Designing a nanobody against a SnoaL-like domain

This site on a SnoaL-like domain-containing protein from Actinomycetota mixes aromatic and aliphatic side chains with polar loops and charged groups. A binder has to cover the greasy surface while giving new partners to the polar atoms from which it strips water. All structures and binding effects described here are computed estimates and would need testing by experiment.

Target sequence: MKFDKTDEFAADWKSMPIDHRRIFRSLMPVFNAACAAYISDSGRQWPASLRVKPMINTNGLWEMTWSFSGPDGRATFEFVQIDGETAVRWRRIGRHGIYQNP

Starting nanobody: QVQLVESGGGLVQPGGSLRLSCAASGFPLHLANYGWFRQDPGKEREFVAALFPGGGNAAYADSVKGRFTISRDNAKNTLYLQMNNPKPEDTAVYYCARISYLSGDGSTVKVDYWGQGTQVTVSS

Folding the sequences together gives this model.
Amino acid sequence: MKFDKTDEFAADWKSMPIDHRRIFRSLMPVFNAACAAYISDSGRQWPASLRVKPMINTNGLWEMTWSFSGPDGRATFEFVQIDGETAVRWRRIGRHGIYQNP
Amino acid sequence: QVQLVESGGGLVQPGGSLRLSCAASGFPLHLANYGWFRQDPGKEREFVAALFPGGGNAAYADSVKGRFTISRDNAKNTLYLQMNNPKPEDTAVYYCARISYLSGDGSTVKVDYWGQGTQVTVSS
């Protein structure tokens, strides 16, 4: 499955501690598999550990939440088309502050 | 390319019922916000209903609450508007739309893609 990221996500990523980056990367195999299944079948469930849901009152944005060592981490994303295929574009990553500009 | 094609419009009696369909292609309906709008001649398009991704959250204009129901069939990638107890003021061209922004109070809306529209006429 293809993915993309915003400039804001890239900046958020650079500001994260390296152990938090490792945690997010460790989630990607599970996320990618679940996401591909959900794109193909709206009845597929997301893993409870990822806490993926659409964001209320938003522009088609989605959120994923997980635990860092301590406070919860979160990321926002949207579904886009890349080369005619449905893909994910990561928009923000970090903590609650990202919800001010998701 | 994303395409939205409405159907099911026509003439309906007050108090009857009519179901509009919007066949979507190029993007799965369950991944983004979709909705229905309507337009009288010479006026701007008016929000009617929106269906959000996930588990069935919907928003409705006050003028249609309790009478209209928005839904989708994900297997057919088709959005519906069930119009129960229509009134003459519901007469309009109805448009299916992919919504890129809807404010929390519903006063501001932006649309990425519009359908071509289907005419609904409510008469006695």
């Amino acid at each position: 499955m293809k993915f993309d990221k915003t400039d804001e996500f890239a900046a958020d990523w650079k500001s994260m501690p390296i152990d938090h980056r490792r945690i997010f990367r460790s989630l990607m195999p599970v996320f990618n598999a679940a996401c591909a299944a959900y794109i193909s079948d709206s009845g597929r469930q997301w893993p409870a550990s990822l806490r993926v849901k659409p964001m209320i009152n938003t522009n088609g944005l989605w959120e994923m939440t997980w635990s860092f060592s301590g406070p919860d981490g979160r990321a926002t994303f949207e579904f886009v088309q890349i080369d005619g295929e449905t893909a994910v574009r990561w928009r923000r990553i970090g903590r609650h502050g990202i919800y001010q500009n998701p | 390319q994303v395409q939205l094609v409405e159907s099911g419009g026509g003439l309906v009696q007050p108090g009857g019922s009519l179901r509009l369909s919007c066949a979507a292609s190029g993007f799965p309906l369950h991944l983004a916000n979709y909705g229905w709008f309507r337009q009288d001649p010479g006026k701007e398009r008016e929000f009617v209903a929106a269906l959000f991704p996930g588990g069935g959250n919907a928003a409705y204009a006050d003028s249609v609450k309790g009478r209209f129901t928005i839904s989708r069939d994900n297997a057919k990638n088709t959005l519906y508007l069930q119009m129960n107890n229509p009134k003459p003021e519901d007469t309009a061209v109805y448009y299916c739309a992919r919504i890129s922004y809807l404010s929390g109070d519903g006063s501001t809306v932006k649309v990425d893609y519009w359908g071509q529209g289907t005419q609904v006429t409510v008469s006695s």

In the starting nanobody, F27 of CDR1 lies against target F79 and Q81, while H30 and L31 meet target Y38. P53 of CDR2 rests on target P54 and W62, and Y101 of CDR3 on target N59. Each trial mutates the baseline, the best design so far, and its mutations are kept only if predicted binding is stronger.

Trial 1 makes L31Y in CDR1, and predicted binding is much weaker. The leucine sits against target Y38 and F79, with its backbone hydrogen-bonded to target W62. The variant cannot be placed reliably, but a larger, hydroxyl-bearing ring plausibly fits this spot poorly.

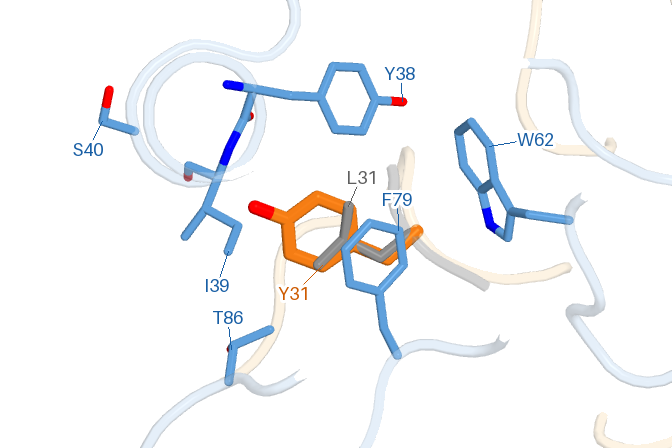
L31Y, with the old side chain in gray, the new one in orange, and target residues including Y38, W62 and F79 in blue. These views use one predicted model apiece and draw its polar contacts as dashes; only those that persist from model to model count as bonds in the text.

Trial 2 combines P28L and L31V in CDR1 with S100T and Y101Q in CDR3, giving weaker predicted binding. Valine shortens the side chain facing target Y38 and F79, and glutamine replaces the ring on target N59. Either could matter, but no dependable pose emerges and the effects cannot be separated.

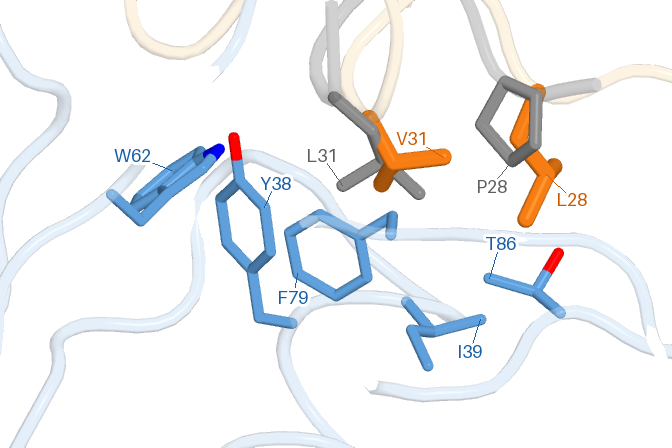
L31V and P28L near target Y38, I39, F79 and T86.

In trial 3, F27H and N33I in CDR1 plus S100D and L102Y in CDR3 weaken predicted binding greatly. The ring against target F79 becomes more polar, and isoleucine cannot reproduce the asparagine's hydrogen bond to the backbone of target T58. These are only candidate causes, since the variant's placement is uncertain.

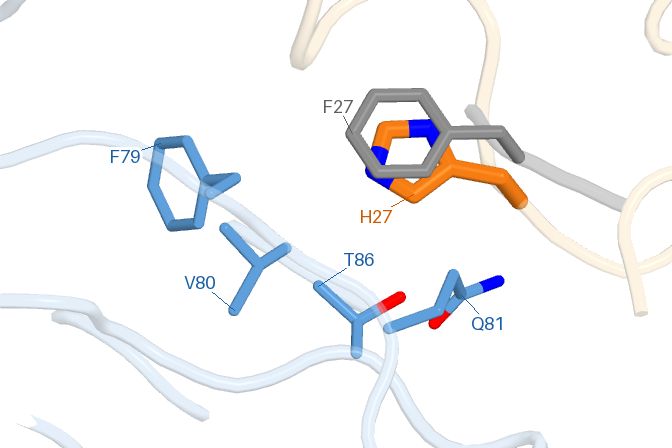
F27H beside target F79, V80, Q81 and T86.

Trial 4 makes F52H in CDR2, and predicted binding is stronger. The phenylalanine has no steady target contact, whereas histidine grazes target T58, and the neighboring binder P53 gains packing against target G60. A smaller, polar ring may sit more comfortably beside this polar loop. F52H joins the baseline.

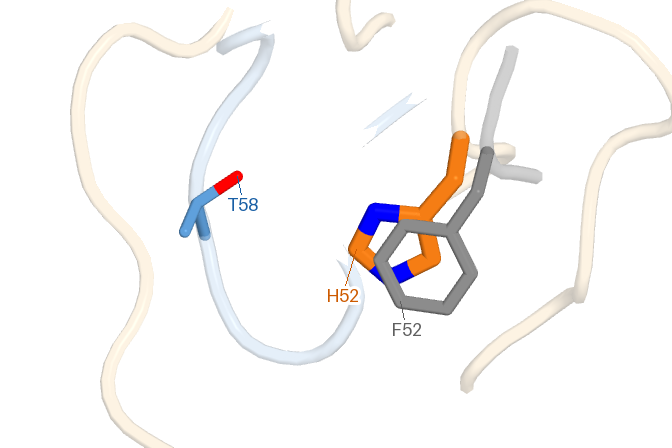
F52H beside target T58.

Trial 5 pairs I99Q with S107R in CDR3 and strengthens predicted binding. Neither old residue engages the target consistently. Now the glutamine hydrogen-bonds to target N59, and the arginine lies against target N101 and hydrogen-bonds to it. Binder N33 and Y101 also gain contacts with target N59, although binder L102 loses its backbone hydrogen bond there. Long polar side chains seem to suit these loop asparagines, but neither mutation can be credited alone. Both are kept.

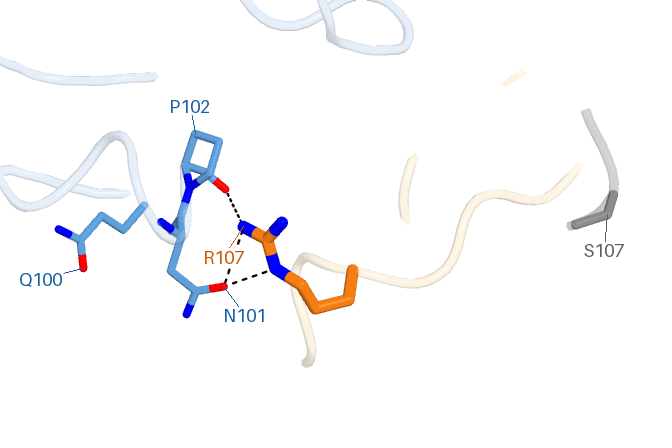
S107R near target Q100, N101 and P102, with the old binder laid onto the new pose.

With H30L in CDR1, trial 6 has much weaker predicted binding. Leucine still lies against target Y38 and S42, but it cannot make the histidine's hydrogen bond to the Y38 backbone. This suggests that packing alone is insufficient here.

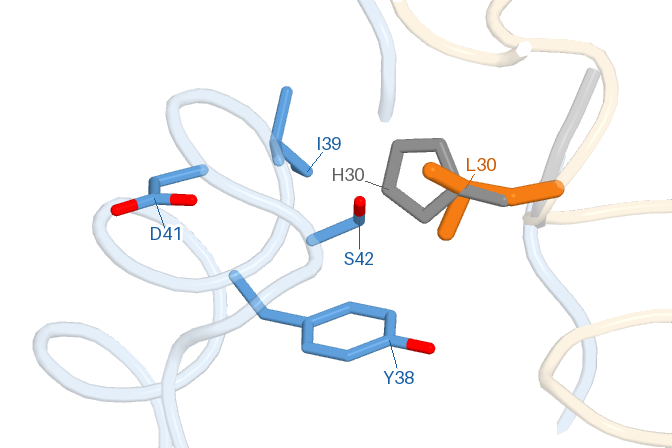
H30L beside target Y38, I39, D41 and S42.

Trial 7 introduces P28K in CDR1, N57G in CDR2, and S100R and Y113N in CDR3. Predicted binding is stronger. Binder position 28 stays at the fringe near target I39, positions 57 and 113 lose faint contacts, and the new arginine approaches target R89, a like charge. These local changes do not explain the gain. It may be indirect: binder R98 gains a hydrogen bond to the backbone of target F79 and binder Q99 settles against target N59, though binder F27 leaves target T86. All four mutations enter the baseline.

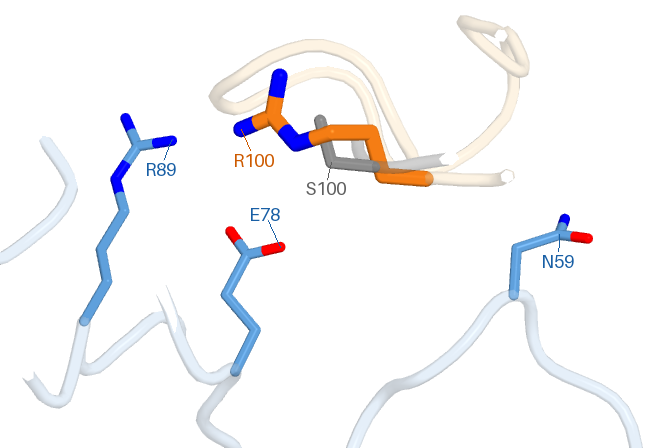
S100R near target N59, E78 and R89.

Trial 8 tests L31M in CDR1, which makes predicted binding far weaker. In this baseline the leucine nestles among target Y38, I39 and F79, while the methionine variant has no trustworthy pose. Methionine is also hydrophobic, but longer and unbranched, so shape appears to matter.

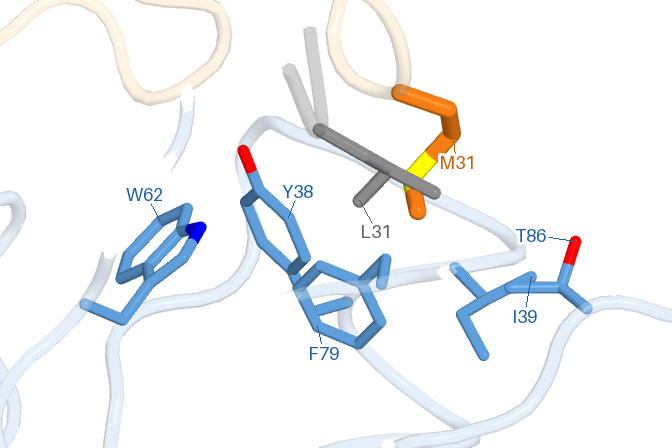
L31M near target Y38, I39, W62 and F79.

In trial 9, V109A in CDR3 gives weaker predicted binding. Alanine still contacts target N59, as valine does, but binder Y101 loses its packing there and picks up target P102. The valine's extra bulk may help hold CDR3 around that asparagine.

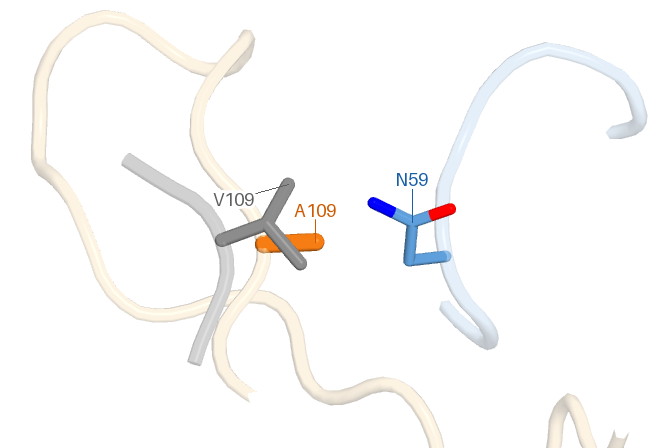
V109A beside target N59.

Trial 10 combines P53I in CDR2 with G104D in CDR3, and predicted binding is much weaker. Isoleucine retains the proline's contacts with target G60 and W62 and adds target P54. Aspartate loses the glycine's light contacts, including one with the acidic target E8, and binder Q99 comes away from target N59. Lost loop rigidity or charge repulsion could be responsible.

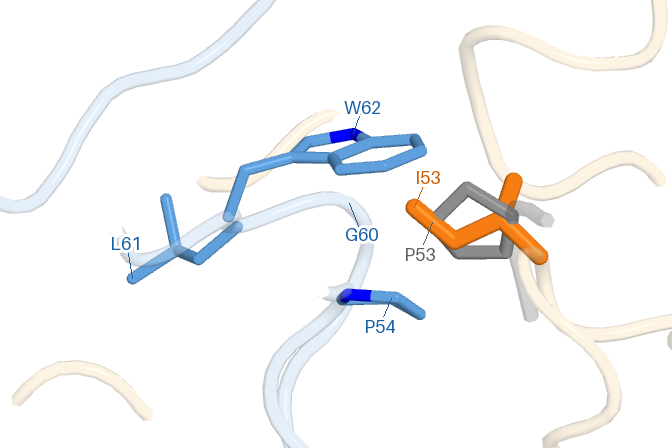
P53I beside target P54, G60, L61 and W62.

L31P, the CDR1 mutation of trial 11, leaves predicted binding far weaker. The variant's position on the target is unresolved. Proline lacks leucine's reach toward target Y38, I39 and F79, and it constrains a backbone that otherwise hydrogen-bonds to target W62, so both interactions may suffer.

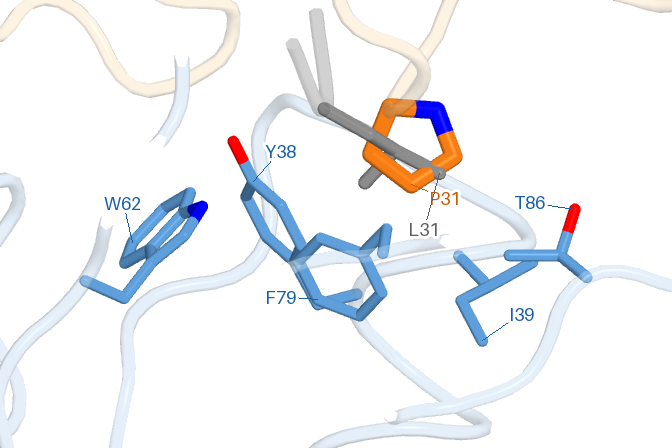
L31P near target Y38, I39, W62 and F79.

Trial 12 makes G54S in CDR2 and S103V in CDR3, with much weaker predicted binding. Valine loses the old serine's hydrogen bond to target R89. The new serine presses against target P54 and W62, while binder L31 and P53 lose their contacts with that tryptophan, which suggests crowding. Binder R98 also loses its bond to target F79. New CDR1 contacts with target Y38, I39 and T86 evidently do not compensate.

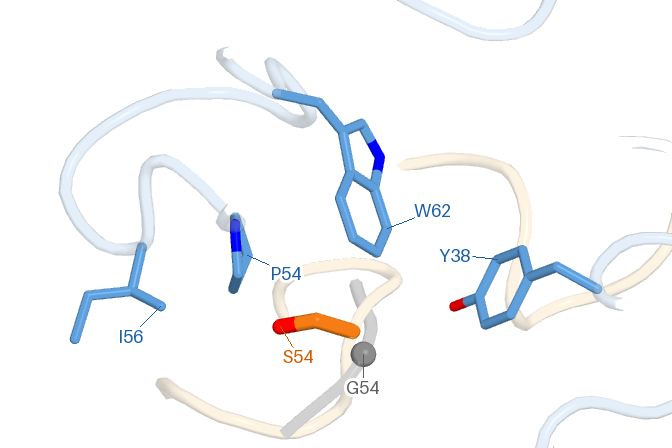
G54S near target Y38, P54, I56 and W62.

Trial 13 brings H52R and G57N into CDR2 and Q99I and R100S into CDR3. Predicted binding weakens sharply. By this baseline, binder H52 hydrogen-bonds to the backbone of target I56, whereas arginine only brushes target N57 and T58. Binder positions 99 and 109 lose their packing against target N59, and binder Y101 leaves target T58 and L61. Although binder L102 regains its backbone bond to target N59, the mutations together seem to loosen the hold on this loop.

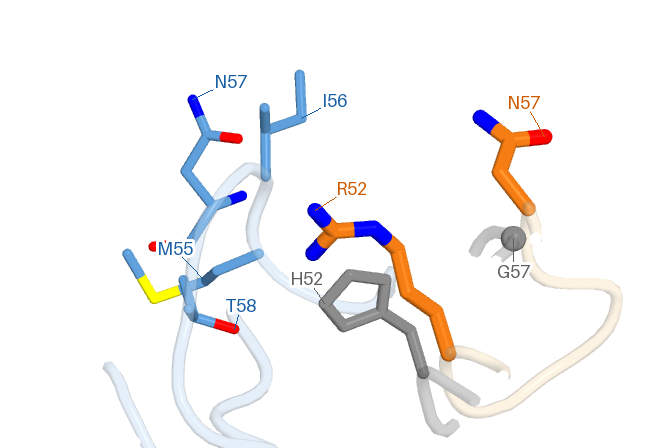
H52R and G57N beside target M55, I56, N57 and T58.

In trial 14, H30R and L31F in CDR1 come with Q99I and R100T in CDR3, and predicted binding is far weaker. The mutations replace the histidine bonded to target Y38, the leucine beside it and the glutamine on target N59. No reliable complex is modelled, and no single cause can be assigned.

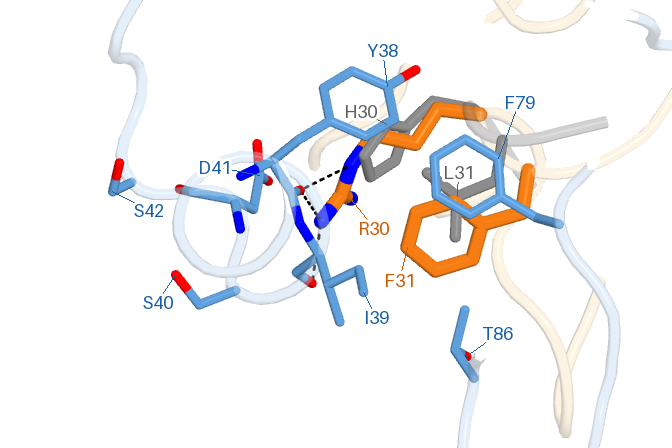
L31F and H30R near target Y38, I39, S42 and F79.

Trial 15 pairs L31F in CDR1 with G104S in CDR3, making predicted binding much weaker. Phenylalanine may be too bulky for the leucine's place among target Y38, I39 and F79, echoing the tyrosine result. However, the pose is uncertain, and adding a side chain near target E8 and N101 may contribute.

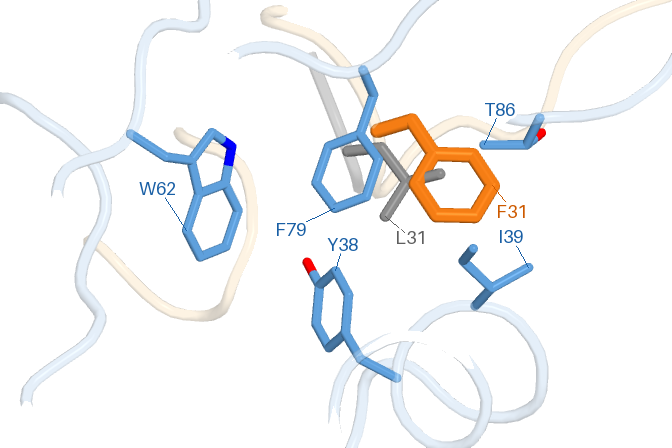
L31F near target Y38, I39, W62 and F79.

Trial 16 makes P53L in CDR2, and predicted binding is far weaker. Leucine keeps contact with target W62 but trades target G60 for P54. Farther off, binder R98 loses its hydrogen bond to target F79, and binder Q99 its packing against target N59. The compact, rigid proline may help seat the whole nanobody, which would also fit the trial containing P53I.

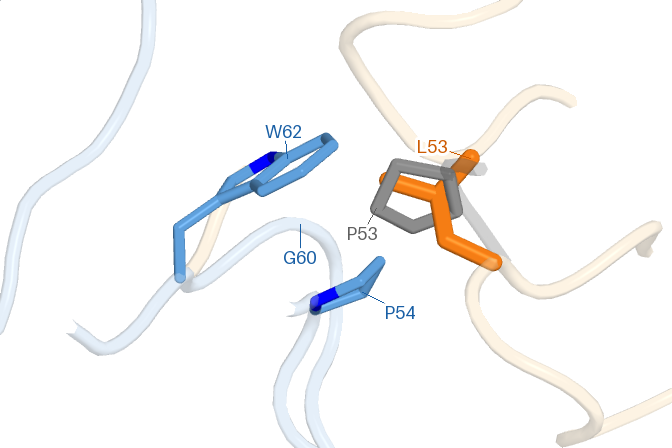
P53L beside target P54, G60 and W62.

With G104H in CDR3, trial 17 shows weaker predicted binding. Glycine skims target T6, E8, R91 and N101, while histidine skims only E8 and N101, and binder Q99 slips off target N59. The loop may need glycine's small size or flexibility.

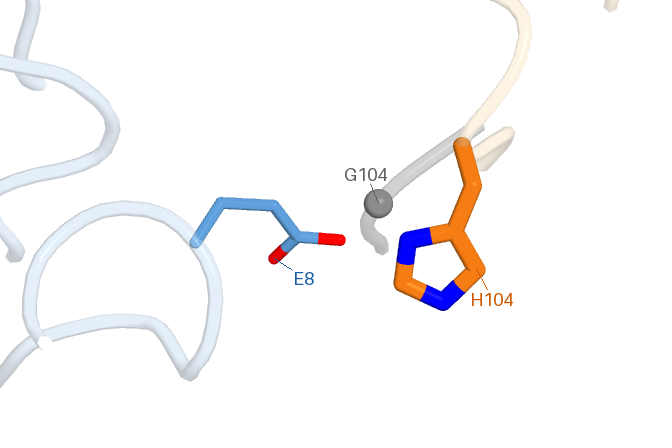
G104H near target E8, with the old binder laid onto the new pose.

Trial 18 combines F27L in CDR1, G54L in CDR2, and Y101F and G104R in CDR3. Predicted binding is much weaker. The set removes the ring against target F79 and V80, takes the hydroxyl from the tyrosine lying on target T58, N59, L61 and R91, and replaces two glycines with bulky residues. Without a credible pose, the cause remains open.

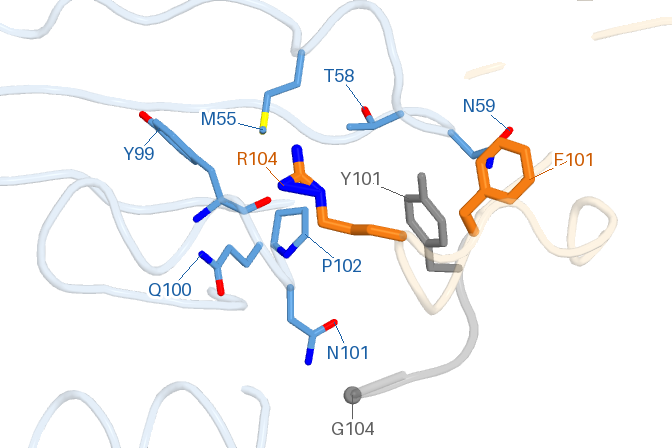
Y101F and G104R near target T58, N59, N101 and P102, with the variant laid onto the earlier design's pose.

The best design overall is the baseline from trial 7, carrying P28K, F52H, N57G, I99Q, S100R, S107R and Y113N. Its predicted binding is much stronger than that of the starting nanobody, and its interface is modelled with confidence.

Final nanobody: QVQLVESGGGLVQPGGSLRLSCAASGFKLHLANYGWFRQDPGKEREFVAALHPGGGGAAYADSVKGRFTISRDNAKNTLYLQMNNPKPEDTAVYYCARQRYLSGDGRTVKVDNWGQGTQVTVSS

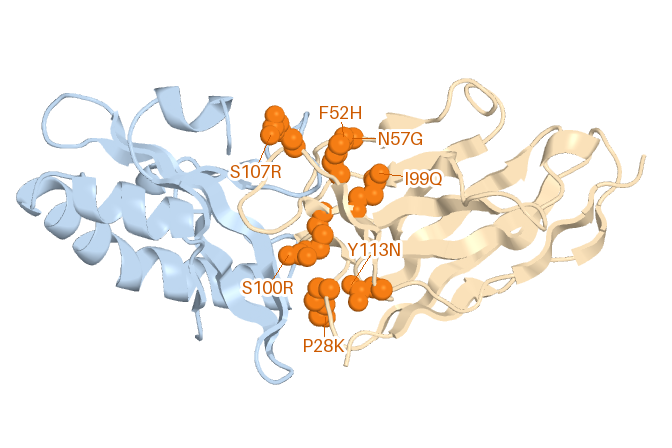
The whole final complex, with the target in pale blue, the binder in pale orange, and side chains that differ from the start as orange spheres.

Against this target, the predictions favor a closely fitted hydrophobic contact supported by polar ones. In the binder's CDR1, that means leucine at 31 against target Y38, I39 and F79, and histidine at 30 to bond with the target Y38 backbone. In CDR2, they favor histidine at 52 beside the target I56 backbone and proline at 53 against target G60 and W62. In CDR3, the favored arrangement gathers binder Q99, Y101 and V109 around target N59, with binder R98 and S103 hydrogen-bonding to target F79 and R89, respectively. The aromatic rings at binder positions 27 and 101 look worth keeping, though neither is mutated alone.

The predictions disfavor reshaping binder L31 or P53, even with another hydrophobic residue, as well as removing the hydrogen bond at 30 or trimming the valine at 109. They also favor leaving glycine at binder position 104 and, less certainly, at 54.